# Shaping a nanobody against UPF0102 protein P255_00696

The target is P255_00696, a member of the UPF0102 protein family. The site addressed here consists mainly of strands and neighbouring loops, and the binder is a 123-residue nanobody (VHH).

Target sequence: MKNSNAFGIWAEQLAQHYLQQQGFTLLAQCYCCRYGEIDLIMVNAEQLIFVEVKARASTTFGKASESISFNKQRKVIRTAEIFLLQHPAYQNFACRFDVICIQVQQQIAKMLQQDFSQLTYDLDWIEAAFTLD

Starting nanobody: EVQLLESGGGEVQPGGSLRLSCAASGFTFSDYIMSWYRQAPGKQREWVSVILTNGGAKYAESVKGRFTISRDNAKNTLYLQMSSLRAEDTAVYYCVRLDPGERLRASDEDYYWGQGTLVTVKP

The predicted pose of the binder on its target:
């Protein structure tokens, strides 16, 4: 099961919406298999992208890296291979692994009703954030 | 209710041509990736071609250069133009809506399939 945290769900939906505005079509959210999970899988005419969404909210300088650990990268790659095996219609697209980072300037714990619509955020889309190997 | 109704199948000589059509209803056709699959007698279904919402297309190696997928979003219709047909192209051809969404499984059972139209290439 992908993270059921309301903030994380909001961040993934924000990332999905952003990428749809960039011309991508959603194929899967929270795609899971026994090897791992991928937050978003999306496609346009040229690319099939496997997207990891990282979201942070901090009133202090916690600057988690935009990077994905090598263990997580391997899990994502393996999960993408399973997706392609099961969905031959997408095997002929050029594949890419992207990260979307969402930085929110407010502490989530201070939002009593979890109303994320009022958040101020920066979104950074990192194309080809990691590669095979 | 989602409906996909294929037509245009029939008998043809080797080297001949056919155009398959798929009339779609019950959903916003322009929002969906569409595909053709086929199943020869005694064989598993195999992917033939896919077309994205903006018209980008991909083909199985066995049909590249001979088949052309297209769509007319104004008419809610998917097409497959087949040329240079061979005996091995004999199959039931299915129009398929590839369902985007909150998929949790790596399976094609969430796709919507038409009833199929038979294409027979005479030996």
């Amino acid at each position: 099961m992908k993270n059921s945290n309301a903030f994380g769900i909001w961040a993934e939906q924000l990332a999905q919406h952003y990428l749809q505005q960039q011309g991508f079509t959603l194929l899967a959210q929270c795609y899971c298999c026994r090897y791992g999970e991928i937050d978003l899988i999306m496609v346009n005419a040229e690319q099939l992208i496997f997207v990891e969404v990282k979201a942070r909210a901090s009133t202090t300088f916690g600057k988690a890296s935009e990077s994905i650990s090598f263990n997580k990268q391997r899990k994502v790659i393996r999960t993408a291979e399973i997706f392609l095996l099961q969905h031959p219609a997408y095997q002929n697209f050029a594949c890419r692994f992207d990260v979307i980072c969402i930085q929110v300037q407010q502490q989530i714990a201070k939002m009593l009703q979890q109303d994320f619509s009022q958040l101020t955020y920066d979104l950074d889309w990192i194309e080809a954030a990691f590669t095979l190997d | 209710e989602v409906q996909l109704l294929e037509s245009g199948g029939g008998e043809v000589q080797p080297g001949g041509s056919l155009r398959l059509s798929c009339a779609a209803s019950g959903f916003t056709f322009s929002d969906y990736i569409m595909s053709w699959y086929r199943q020869a007698p005694g064989k598993q279904r195999e992917w033939v071609s896919v077309i994205l919402t903006n018209g980008g297309a991909k083909y199985a190696e066995s049909v590249k250069g001979r088949f052309t997928i297209s769509r007319d979003n104004a008419k809610n219709t998917l097409y497959l133009q087949m040329s240079s047909l061979r005996a091995e192209d004999t199959a039931v051809y299915y129009c398929v809506r590839l369902d985007p969404g909150e998929r949790l499984r790596a399976s094609d059972e969430d796709y919507y399939w038409g009833q199929g139209t038979l294409v027979t290439v005479k030996p």

At the outset, the binder's CDR1 meets target T25, its CDR2 and framework W47 cover target N44, P88, A89, N92 and F93, and its CDR3 reaches target Y31, H87 and Y90. Numbering runs sequentially along each chain and follows no antibody scheme. All structures and binding effects here are computed, so they are plausible guesses rather than measurements.

Each variant is built on and compared with the running best, initially the starting nanobody.

## 1. I33P

Binder I33, in CDR1, rests against target T25. What does proline do here?

Prediction: The change is expected to weaken binding, and no reliable pose emerges. Proline removes a backbone NH and restricts the chain, which may distort CDR1.

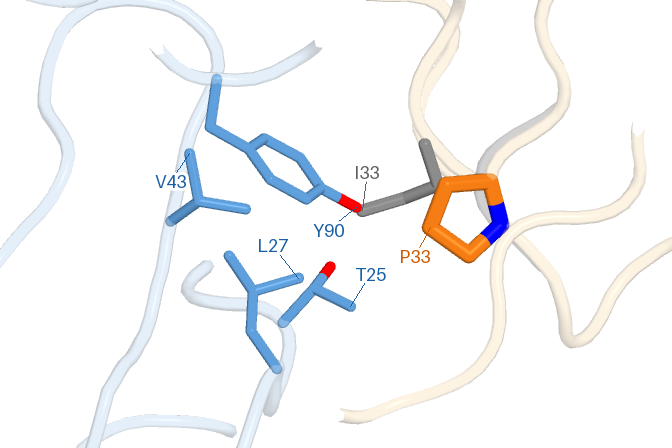
I33P is shown with the old side chain gray, the new one orange, and target T25, L27, V43 and Y90 blue. In every panel, a dashed line is a polar contact in that particular model; some don't hold up in repeat predictions, and the text doesn't count them.

## 2. G56W

In CDR2, binder G56 only grazes target A45. How does tryptophan fare in its place?

Prediction: Modelled affinity decreases, and the binder's placement becomes uncertain. The loop may need glycine's flexibility or lack room for a large ring.

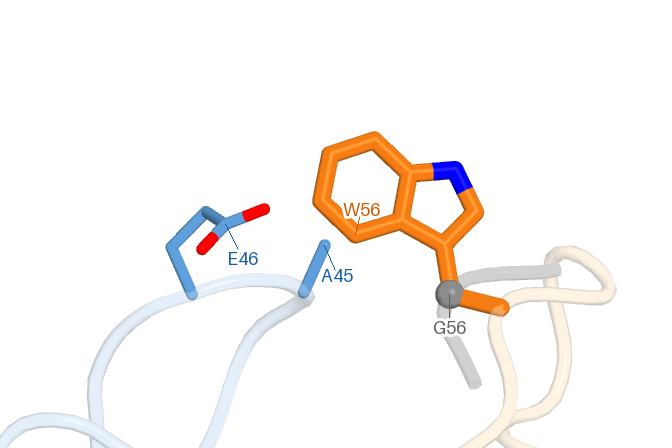
G56W is shown near target A45 and E46.

## 3. R103M

Binder R103, in CDR3, brushes target Q29 and C30. What happens with uncharged methionine?

Prediction: Computed affinity stays about the same, and arginine is retained. M103 makes only light contact with target Q29, suggesting that neither side chain contributes much in this design.

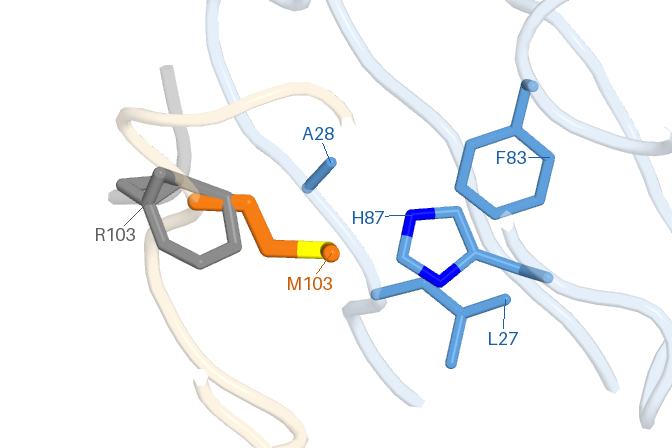
R103M appears with target L27, A28, F83 and H87.

## 4. K58Y

Binder K58, in CDR2, lies against target F93. How does tyrosine compare?

Prediction: It is predicted to be damaging and leaves no dependable pose. Lysine's flexible hydrocarbon stem may fit along the target's ring in a way that a rigid ring cannot.

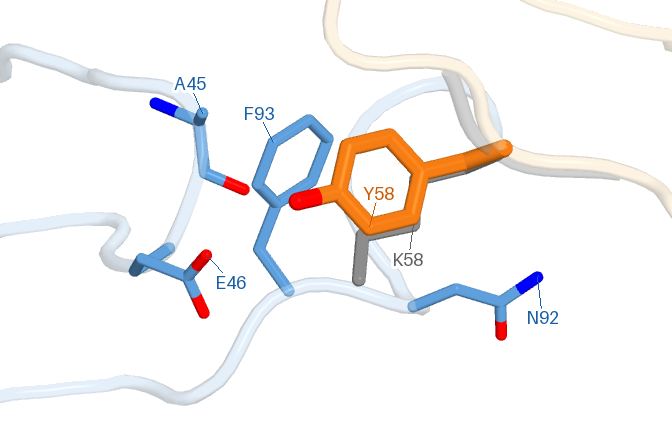
K58Y is overlaid on the earlier pose, beside target A45, E46, N92 and F93.

## 5. V50Y

Binder V50, in CDR2, touches target A89 and F93. What follows when it becomes tyrosine?

Prediction: Expected affinity decreases, and the complex has no clear arrangement. Tyrosine probably crowds a hydrophobic space that suits the smaller valine.

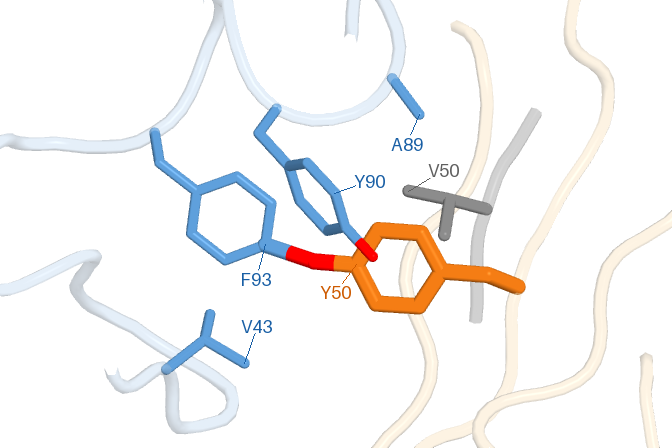
V50Y is drawn with target V43, A89, Y90 and F93.

## 6. I33M

Binder I33 meets target T25 with a branched side chain. What does unbranched methionine do?

Prediction: Binding is predicted to weaken, with no trustworthy pose. Both residues are hydrophobic, so isoleucine's compact shape may be what matters.

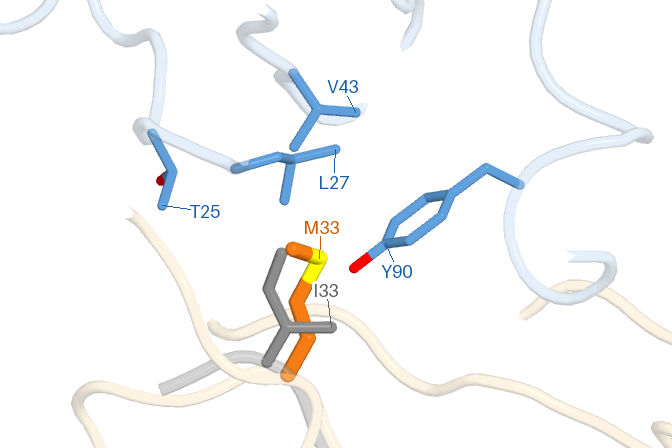
I33M appears beside target T25, L27, V43 and Y90.

## 7. I33R

What if the same binder isoleucine, next to target T25, becomes positively charged arginine?

Prediction: Modelled affinity decreases, and the binding geometry is unresolved. Together with proline and methionine, this suggests a preference for a compact, beta-branched hydrophobic residue.

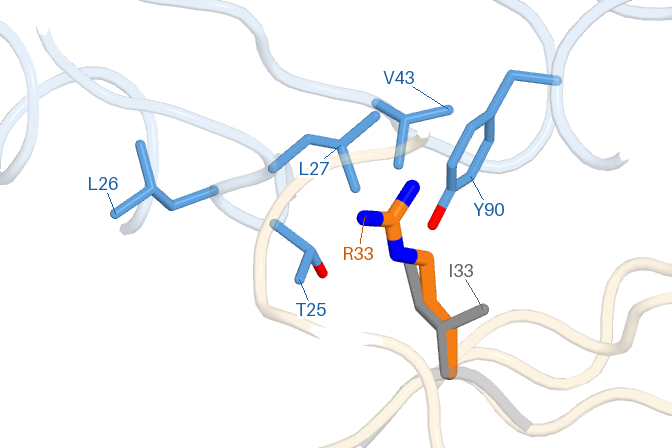
I33R is superimposed on the earlier pose, near target T25, L26, L27, V43 and Y90.

## 8. K58V

Binder K58 contacts target F93 with a long side chain. How does short, nonpolar valine fare?

Prediction: The change is predicted to weaken binding, and the binder cannot be placed reliably. Since tyrosine also falls short, lysine's combination of reach, flexibility and charge may be useful.

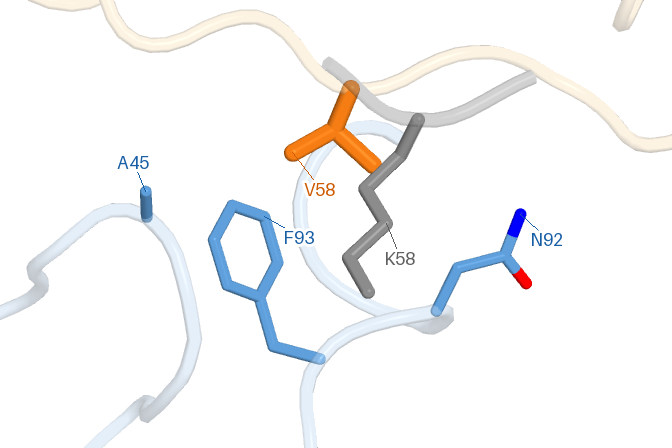
K58V is shown with target A45, N92 and F93.

## 9. L98Y

Binder L98, in CDR3, sits against target Y90. What does tyrosine bring?

Prediction: It is predicted to be tolerated, with no clear gain, so leucine stays. Y98 touches target L27, H87 and Y90 and hydrogen-bonds to the L27 backbone, while binder P100 gains contact with L27. The cost of accommodating a larger, more polar group may offset these additions.

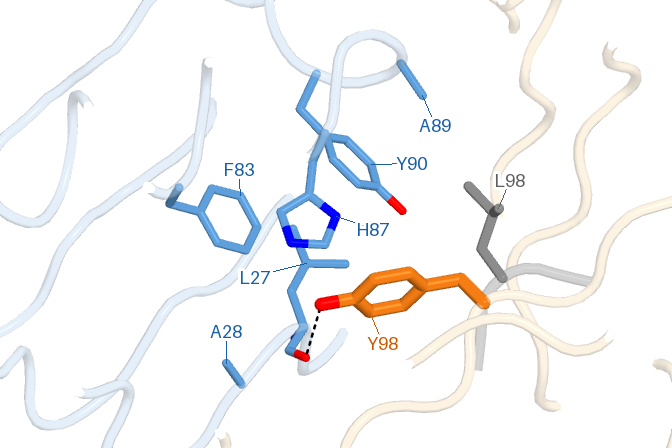
L98Y is drawn among target L27, A28, F83, H87, A89 and Y90.

## 10. L98G

What happens when binder L98, the partner of target Y90, becomes glycine?

Prediction: Computed affinity decreases, and no convincing pose remains. Leucine and tyrosine both cover target Y90, so this position probably needs side-chain bulk.

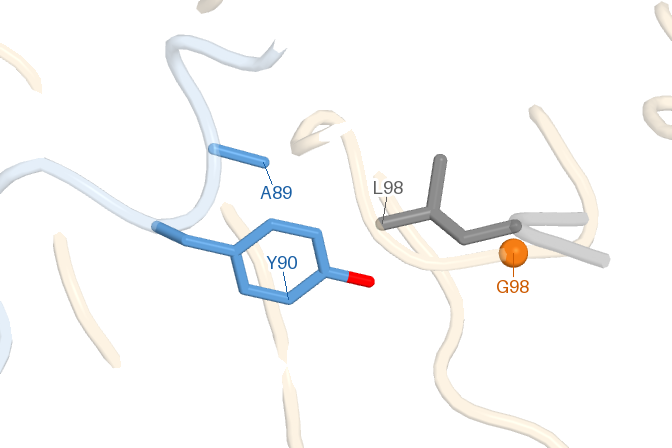
L98G is laid over the earlier pose, beside target A89 and Y90.

## 11. Y111E

Binder Y111, in CDR3, leans on target H87 and hydrogen-bonds to it. How does glutamate compare?

Prediction: The change is expected to be damaging, and the pose is uncertain. Glutamate can accept hydrogen bonds, but it likely cannot replace the ring's broad contact.

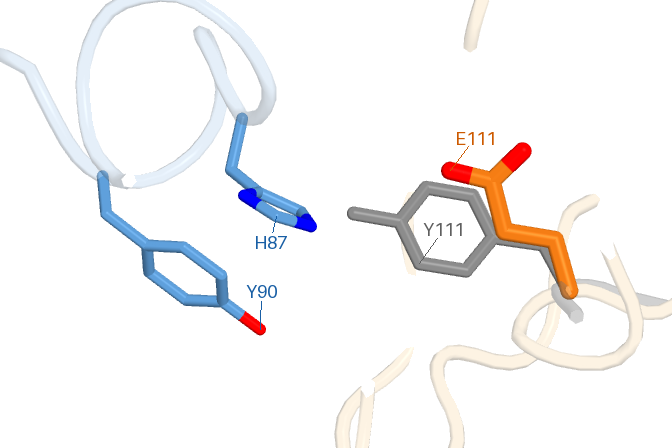
Y111E appears with target H87 and Y90.

## 12. A106H

Binder A106, in CDR3, touches target Y31. What does histidine do here?

Prediction: Modelled affinity increases greatly, and this variant becomes the running best. H106 keeps the Y31 contact and meets target H87, adding side-chain and backbone hydrogen bonds. Binder P100 also gains contact with target L26 and L27, and binder S107 with target Q86. A polar ring spanning Y31 and H87 may help seat the whole loop.

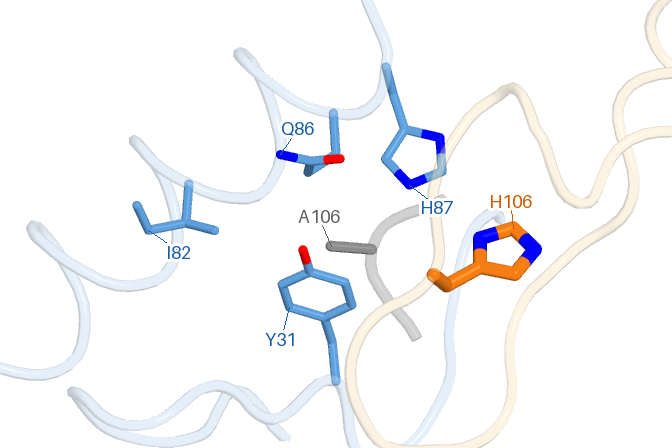
A106H is shown with target Y31, I82, Q86 and H87.

## 13. D110W

With A106H in place, binder D110 in CDR3 has no lasting contact with the target. What follows when it becomes tryptophan?

Prediction: The change is predicted to strengthen binding, making A106H+D110W the running best. W110 lies against target A28, Y31, F83 and H87, and binder R103 gains a backbone hydrogen bond with target Q29. Binder H106 loses its hydrogen bonds to H87, and binder L52 loses contact with target A45. Covering this largely aromatic patch with a broad ring apparently outweighs those losses.

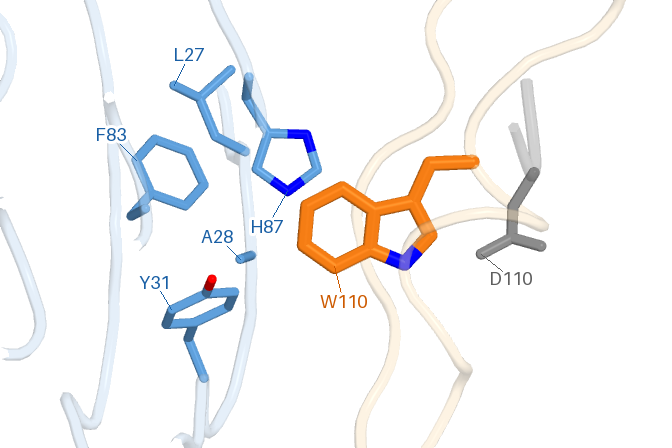
D110W is shown with the old binder overlaid on the new pose, near target L27, A28, Y31, F83 and H87.

## 14. L52D

Binder L52, in CDR2, contacts target N44 and F93. How does similarly shaped but charged aspartate fare?

Prediction: Expected affinity decreases sharply, with no reliable pose. Burying a carboxylate against phenylalanine is probably costly and sacrifices a hydrophobic contact.

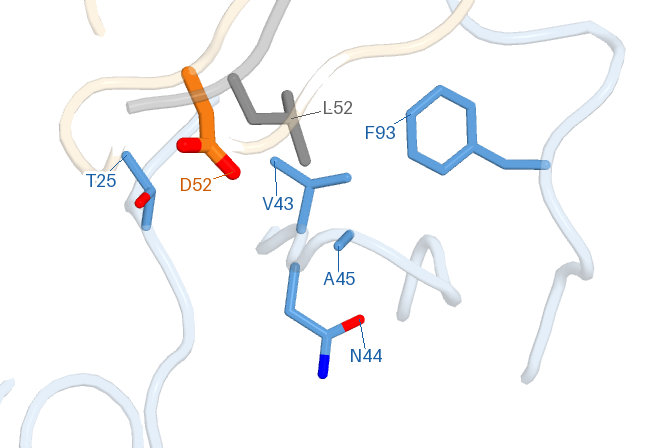
L52D is drawn with target T25, V43, N44, A45 and F93.

## 15. P100T

Binder P100, in CDR3, rests on target L26. What does threonine do in its place?

Prediction: It is predicted to be severely damaging. T100 only skims target L26 and L27. Binder G101 trades its backbone hydrogen bond with target Q29 for one with L26, binder R103 loses a salt bridge to target E12, and binder I33 leaves target T25. Proline's rigidity may keep the loop aligned with the target strand.

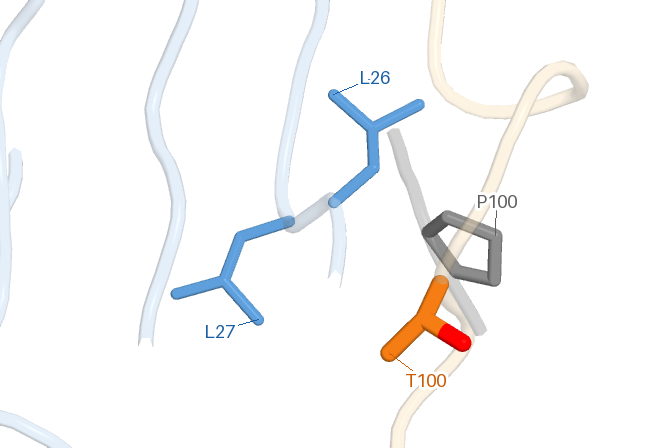
P100T appears beside target L26 and L27.

## 16. P100F

What if binder P100, against target L26, becomes the larger, hydrophobic phenylalanine?

Prediction: Binding is predicted to weaken greatly, and the placement is unresolved. With both a polar and a nonpolar replacement faring poorly, proline's backbone geometry is the likelier requirement.

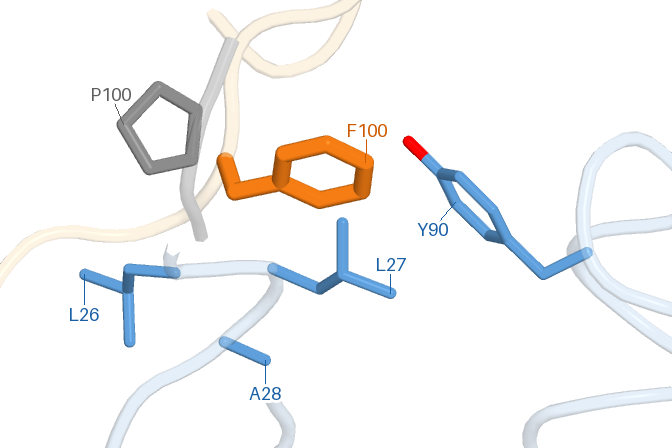
P100F is superimposed on the earlier pose, with target L26, L27, A28 and Y90.

## 17. E102L

Binder E102, in CDR3, makes glancing contact with target Q29. How does leucine compare?

Prediction: Computed affinity is essentially unchanged, and the running best stands. L102 brushes target L26 and Q29, while binder V50 regains contact with target F93. Position 102 seems too peripheral for this change to matter.

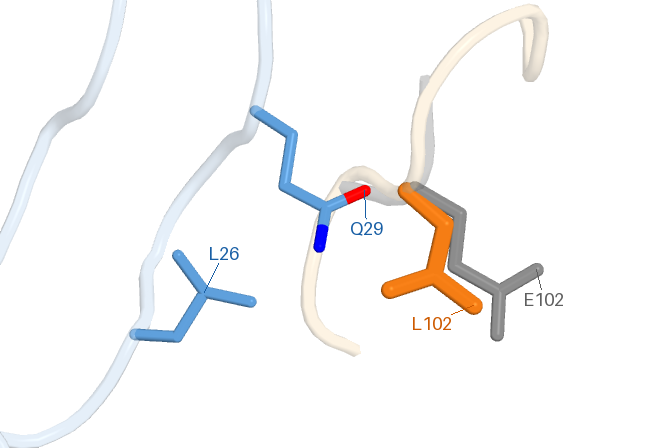
E102L is shown near target L26 and Q29.

## What this target wants from a binder

The best design overall is A106H+D110W, with predicted binding far stronger than at the start and a confidently modelled interface.

Final nanobody: EVQLLESGGGEVQPGGSLRLSCAASGFTFSDYIMSWYRQAPGKQREWVSVILTNGGAKYAESVKGRFTISRDNAKNTLYLQMSSLRAEDTAVYYCVRLDPGERLRHSDEWYYWGQGTLVTVKP

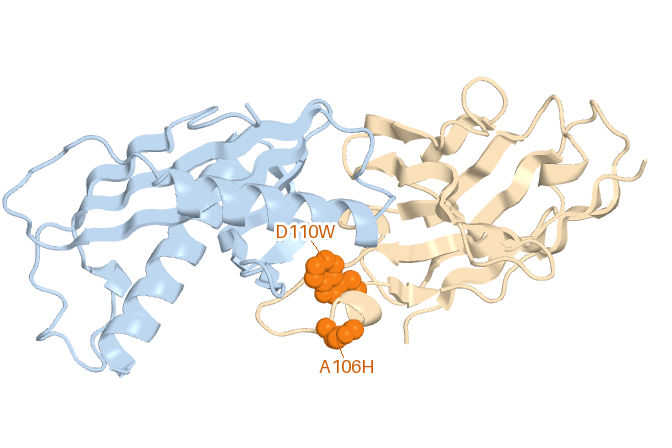
The final complex is shown with the target pale blue, the binder pale orange, and the A106H and D110W side chains as orange spheres.

The predictions favor CDR3 rings around target Y31, F83 and H87: histidine at binder position 106, tryptophan at 110 and tyrosine at 111. A106H gives the largest predicted gain, although H106 is no longer a main contact once W110 is present, so its final role is unclear.

They also favor proline at binder position 100, which probably positions G101 for backbone hydrogen bonds with target L27 and Q29. Nearby, binder R103 touches target I9 and pairs with E12, so its tolerance of methionine in the starting design may not carry over.

Elsewhere, the preferred binder residues are branched hydrophobics, with I33 on target T25, V50 on A89 and L52 on N44 and F93, plus flexible K58 along N92 and F93. Either leucine or tyrosine serves at 98, against target Y90. Binder W47 and the Y59 backbone also meet the target loop around N92, though no variant tests them.

The predictions argue against large rings at binder positions 50, 56 and 58, a short side chain at 58, glycine at 98, acidic residues at 52 or 111, and every tested replacement of I33 or P100.